The target is a putative restriction endonuclease domain-containing protein from Anaerolineae.

Target sequence: MTVEELAKLPPDQSRGELIRGEFSSMSPAGHSHGSIASNILLFVATFVRDHKLGKTYAAETGFILARDPDTVRAPDAAFVRTERLANQPATGFFEGAPDLAVEVISPSETVDEVESKVIDYLEAGTALVWLIYPRTQTVTIYRSLTDIEILTIEGTLDGGKLLPGFSVSLQEIFE

Starting nanobody, numbered sequentially along its chain: EVQLVESGGGVVQPGGSLRLSCVASRIIIRLNAIAWYRQTPGNQRDWLATINARLYPTYADSVKGRFTVSRDNAKNTVYLQMNSLRPEDTALYYCRDDNGDYWGQGTLVTVSS

Every structure and outcome here comes from computation, with nothing measured in a lab.

What does Y56W/D98M do to the binder? Y56, in CDR2, rests against target I64, L65, A66 and R67, while D98, in CDR3, only grazes target G125 and A127. Computed binding goes up, and this candidate becomes the running best. W56 keeps the old contacts and also reaches target E95 and G96, probably because its larger ring covers more surface. M98 makes only light contact, but binder R96 gains a salt bridge with target E83, and binder D61 a backbone hydrogen bond to target N87. This candidate alone cannot assign credit to either mutation.

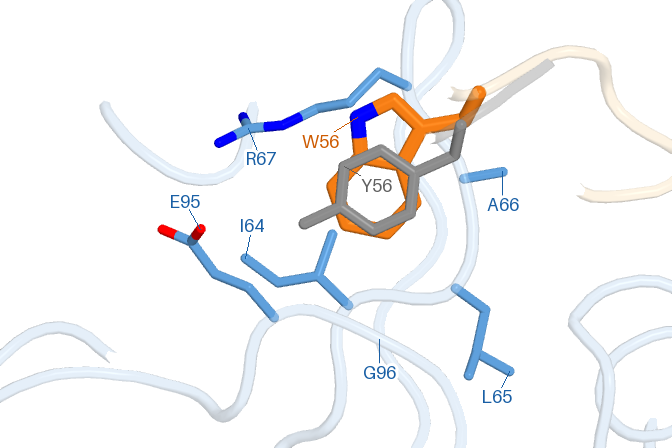
Y56W, with the old side chain gray, the new one orange, and target I64, L65, A66, R67, E95 and G96 blue. In every panel, a dashed line is a polar contact in that particular model; the text goes by what most predictions agree on, which may be fewer bonds.

How does N52V/W56D fare? In CDR2, N52 hydrogen-bonds to the backbone of target L65 and lies against target A124, while W56 covers the patch just described. Computed binding goes down sharply, and no reliable pose emerges. Valine's side chain cannot hydrogen-bond, and aspartate replaces a broad ring with a small charged group, so either mutation could be responsible.

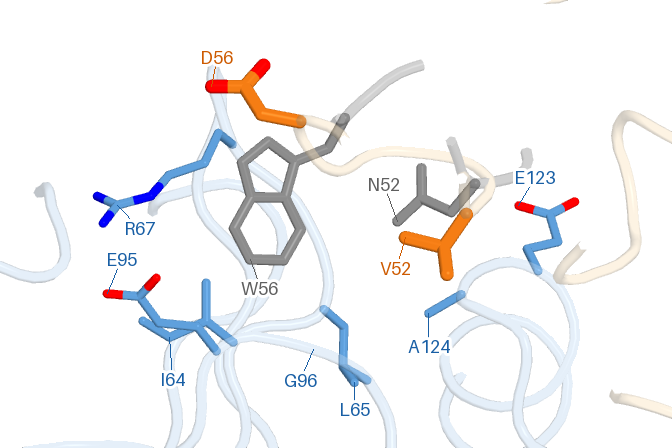
N52V/W56D near target I64, L65, R67, E95, G96, E123 and A124.

What about A53L/W56Y? A53, in CDR2, sits against target E123, and their backbones share a hydrogen bond; W56 would return to its starting residue. Computed binding goes far down, leaving the binder's placement uncertain. Leucine may be too bulky where the backbones meet, although the smaller ring at 56 could contribute.

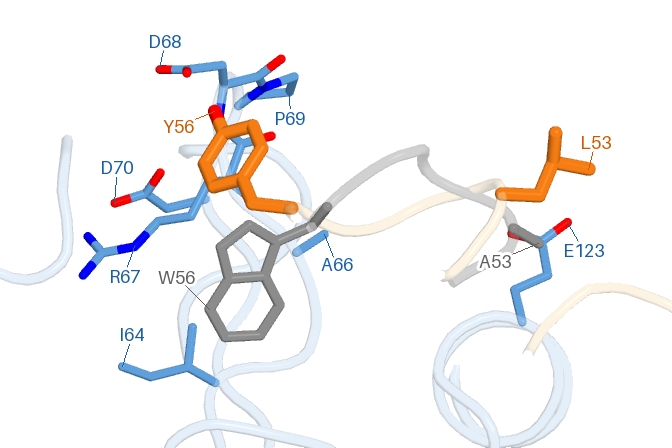
A53L/W56Y overlaid on the earlier pose, with target I64, A66, R67 and E123 among the residues drawn.

What happens with M98R? Binder M98 brushes target R84, D99, G125 and A127. The result is a steep drop in computed binding, with no dependable pose. A plausible cause is the added positive charge near target R84.

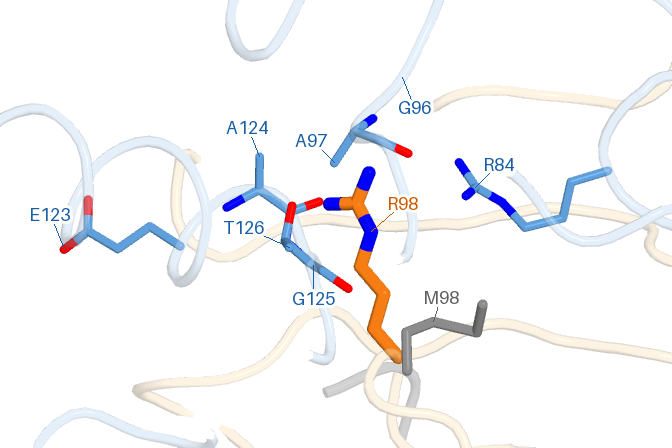
M98R overlaid on the earlier pose, near target R84, G96, A97 and E123 to T126.

And N52D? This swaps the amide that bonds to the target's L65 backbone for an acid of nearly the same shape. Computed binding goes down heavily, and the complex cannot be placed with confidence. Like valine, aspartate lacks a side-chain hydrogen-bond donor, which suggests that donating this bond is what the position requires.

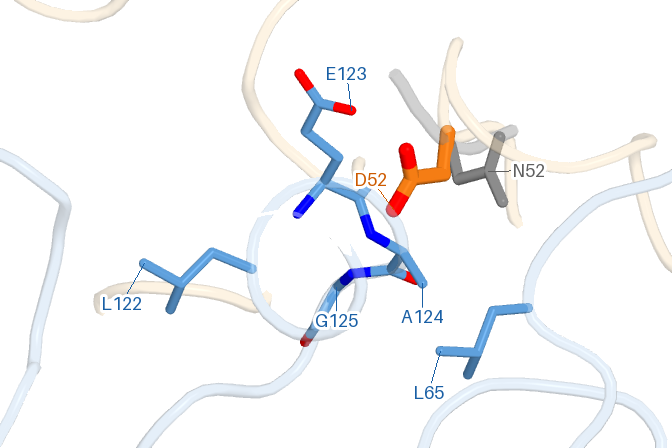
N52D overlaid on the earlier pose, beside target L65 and L122 to G125.

What follows from A33Y? A33, in CDR1, lightly touches target A124 and G125. Down goes computed binding, by a wide margin, and the pose is unresolved. The gap facing these small target residues probably has no room for an aromatic ring.

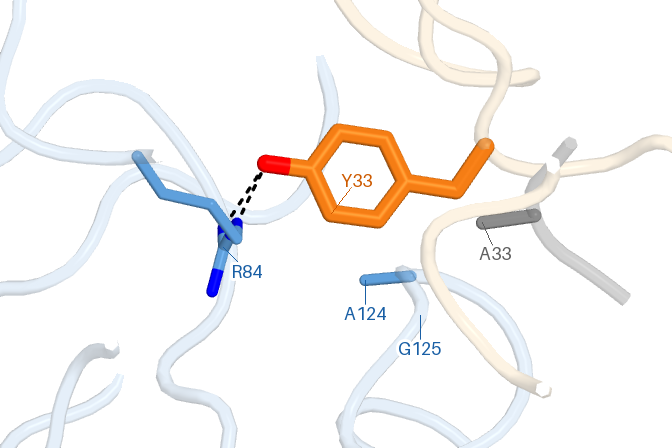
A33Y with target R84, A124 and G125.

How does L31Y compare? L31, also in CDR1, just skims target L122 and E123. Computed binding goes up, so Y31 joins W56 and M98 in the running best. The tyrosine settles against target L145, and its longer reach seems to provide a hydrophobic contact that leucine could not make.

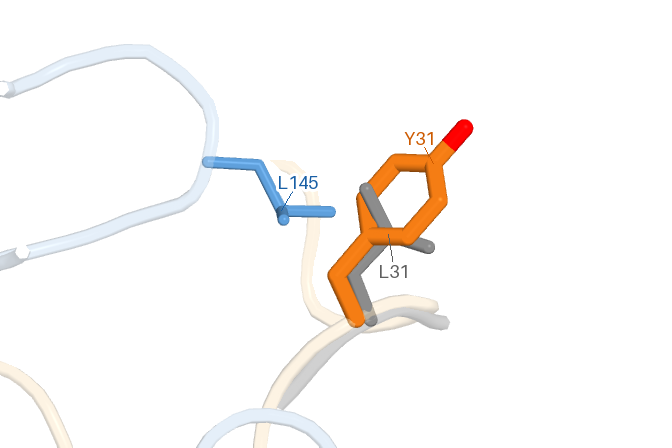
L31Y beside target L145.

What is the effect of R54Y/W56Y? R54, in CDR2, lies against target A66 and E123, close to the like charge of target R20, while W56 spans target I64 to R67, E95 and G96. Computed binding goes down substantially. The pose shifts, and neither tyrosine keeps a stable contact. Hydrogen bonds vanish from binder D61 to target N87, binder N99 to target T126, and binder G100 to target K161. Since tyrosine at 56 made contacts in the starting design, suspicion falls on the loss of arginine, but the mutations are not separated here.

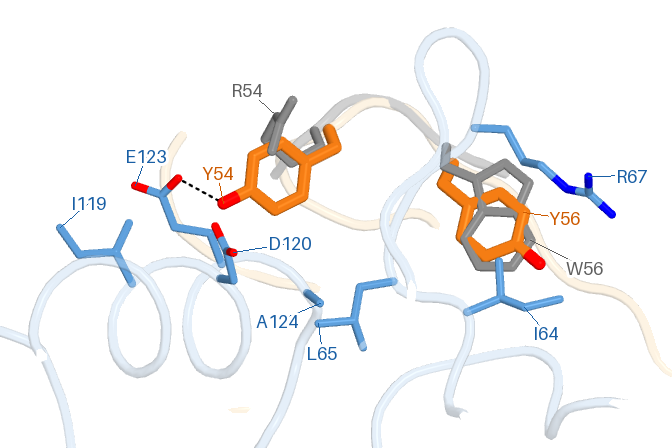
R54Y/W56Y with target I64, L65, R67, I119, D120, E123 and A124.

Where does M98D lead? It restores the starting residue at a position where methionine now grazes target R81, R84, G125 and A127. Computed binding goes down. D98 brushes only G125 and A127, and the salt bridge from binder R96 to target E83 disappears. With both aspartate and arginine doing worse, an uncharged side chain seems to suit this spot, perhaps by supporting the neighboring charge pair.

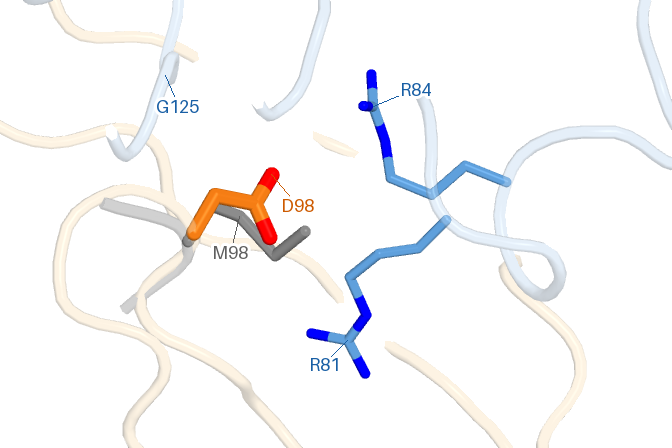
M98D near target R81, R84 and G125.

What comes of A53K? Binder A53 still lies backbone to backbone with target E123. There is a large fall in computed binding, and no trustworthy pose. Lysine could in principle pair with the glutamate, but this result and the earlier leucine candidate both suggest that the close approach needs a small side chain.

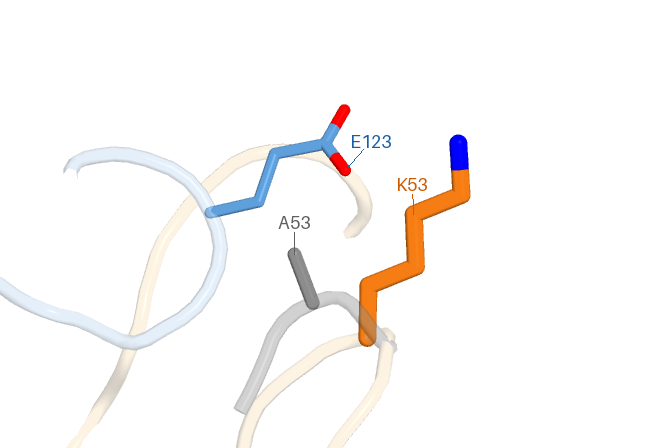
A53K next to target E123.

How does the design respond to N99Y? Binder N99, in CDR3, hydrogen-bonds to the backbones of target L122 and T126 and rests on target G125. Computed binding goes a long way down, with no clear docking position. A compact amide can fit into a backbone turn and bond to it, which a large, rigid tyrosine probably cannot reproduce.

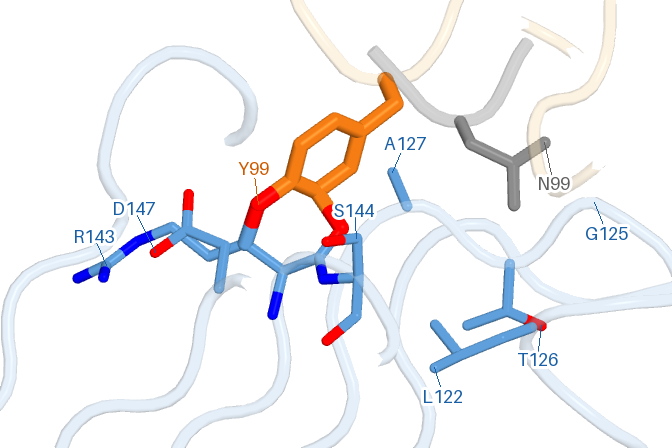
N99Y with target L122, G125, T126, A127, R143, S144 and D147.

What does R54N change? Binder R54 contacts target A66 and E123, and in the starting design it formed salt bridges with target D120 and E123. Computed binding goes down steeply. N54 retains only the contact with A66. Neither asparagine nor tyrosine offers a long, positive side chain, so attraction to the acidic helix likely outweighs any repulsion from target R20.

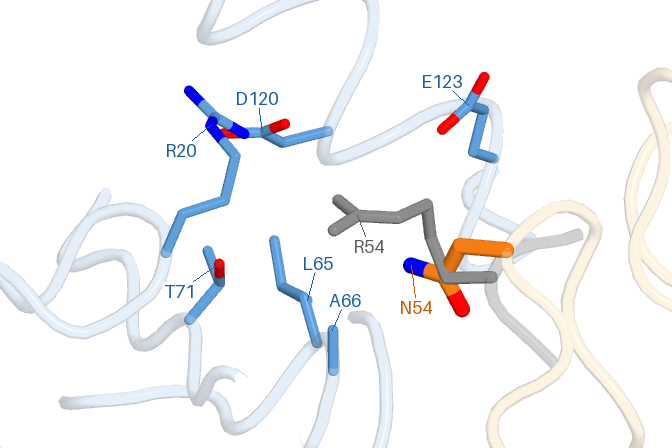
R54N with target R20, L65, A66, T71, D120 and E123.

What about D101N? Binder D101, in CDR3, forms a salt bridge with target R81. Here computed binding goes down by a large amount. N101 scarcely reaches R81, and binder D61 loses its backbone hydrogen bond to target N87. Because asparagine is about the same size as aspartate, the missing negative charge is the likely cause.

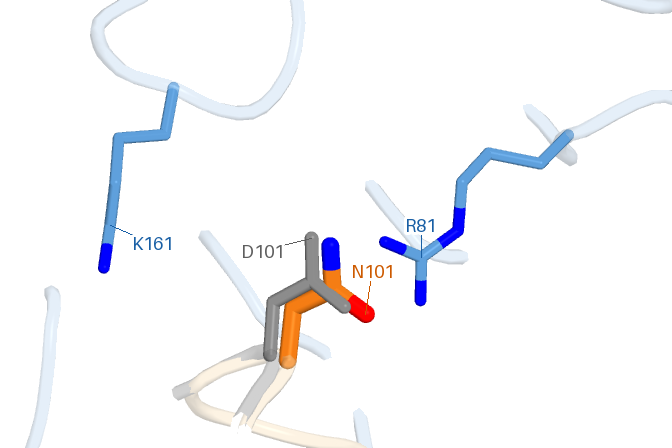
D101N near target R81 and K161.

How does P57T turn out? P57 follows W56 in CDR2 and has no lasting contact with the target. Computed binding goes up, and T57 is carried into the running best. Threonine makes no lasting contact either, and the bond from binder D61 to target N87 is lost, so the contacts do not explain the gain. Removing proline's backbone constraint might help the loop settle, but that is conjecture.

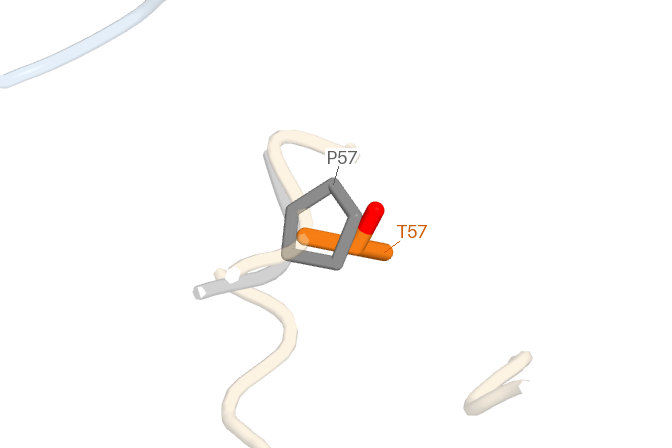
P57T, with no target residue close enough to draw.

What does A33S bring? Binder A33 now grazes target E123, A124 and G125. Computed binding goes sharply down. S33 still brushes A124 and G125, but binder Y31 loses its contact with target L145. As both serine and tyrosine fare poorly, this position may need to be small and nonpolar, with even an added hydroxyl disturbing CDR1.

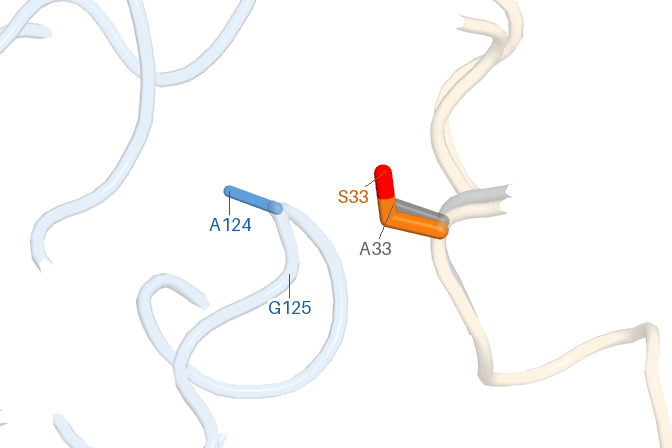
A33S beside target A124 and G125.

And D101E? Binder D101 now lies against target R81, forms a salt bridge with it, and makes a backbone hydrogen bond to target K161. Computed binding goes down. E101 keeps the salt bridge but loses the other contacts and comes near the like charge of target D99. Binder M98 also loses a backbone hydrogen bond to R81. Taken with D101N, this suggests that charge matters most here and length matters too.

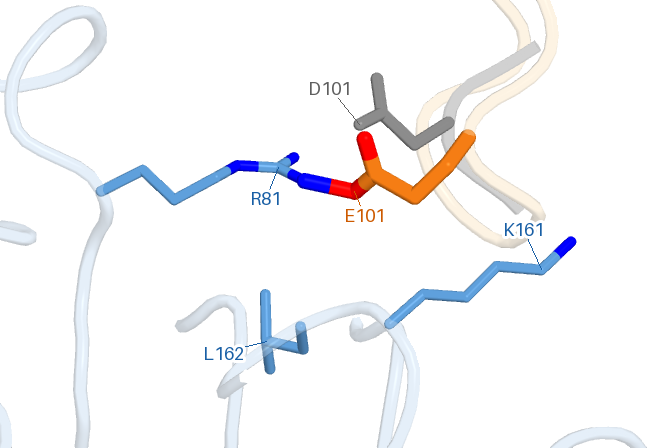
D101E with target R81, K161 and L162.

The overall best design carries L31Y/Y56W/P57T/D98M. Its computed binding is far above that of the start, and its interface is predicted with confidence.

Final sequence: EVQLVESGGGVVQPGGSLRLSCVASRIIIRYNAIAWYRQTPGNQRDWLATINARLWTTYADSVKGRFTVSRDNAKNTVYLQMNSLRPEDTALYYCRDMNGDYWGQGTLVTVSS

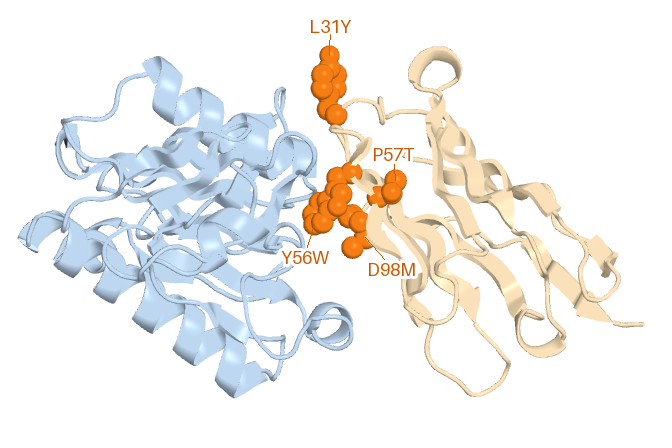
The whole final complex, with the target pale blue, the binder pale orange, and side chains that differ from the start as orange spheres.

The predictions favor a binder that fits closely around the target's D120 to T126 stretch and the nearby strand. In CDR2, that means N52 to bond with the target's L65 backbone, a small A53 against target E123, and a long, positive R54 for salt bridges with target D120 and E123. In CDR3, they favor N99 for the backbones of target L122 and T126, the short acid D101 for target R81, and an uncharged M98 near binder R96, which pairs with target E83.

Aromatic rings appear welcome where there is surface to cover: Y31 on target L145, and W56 across target I64 to R67, E95 and G96, although W56 was never changed on its own. Threonine is preferred to proline at binder position 57, for reasons that remain unclear. The predictions argue against bulk at binder positions 33, 53 and 99, a hydroxyl at 33, either charge at 98, losing the donor at 52 or the positive charge at 54, and neutralizing or lengthening the acid at 101.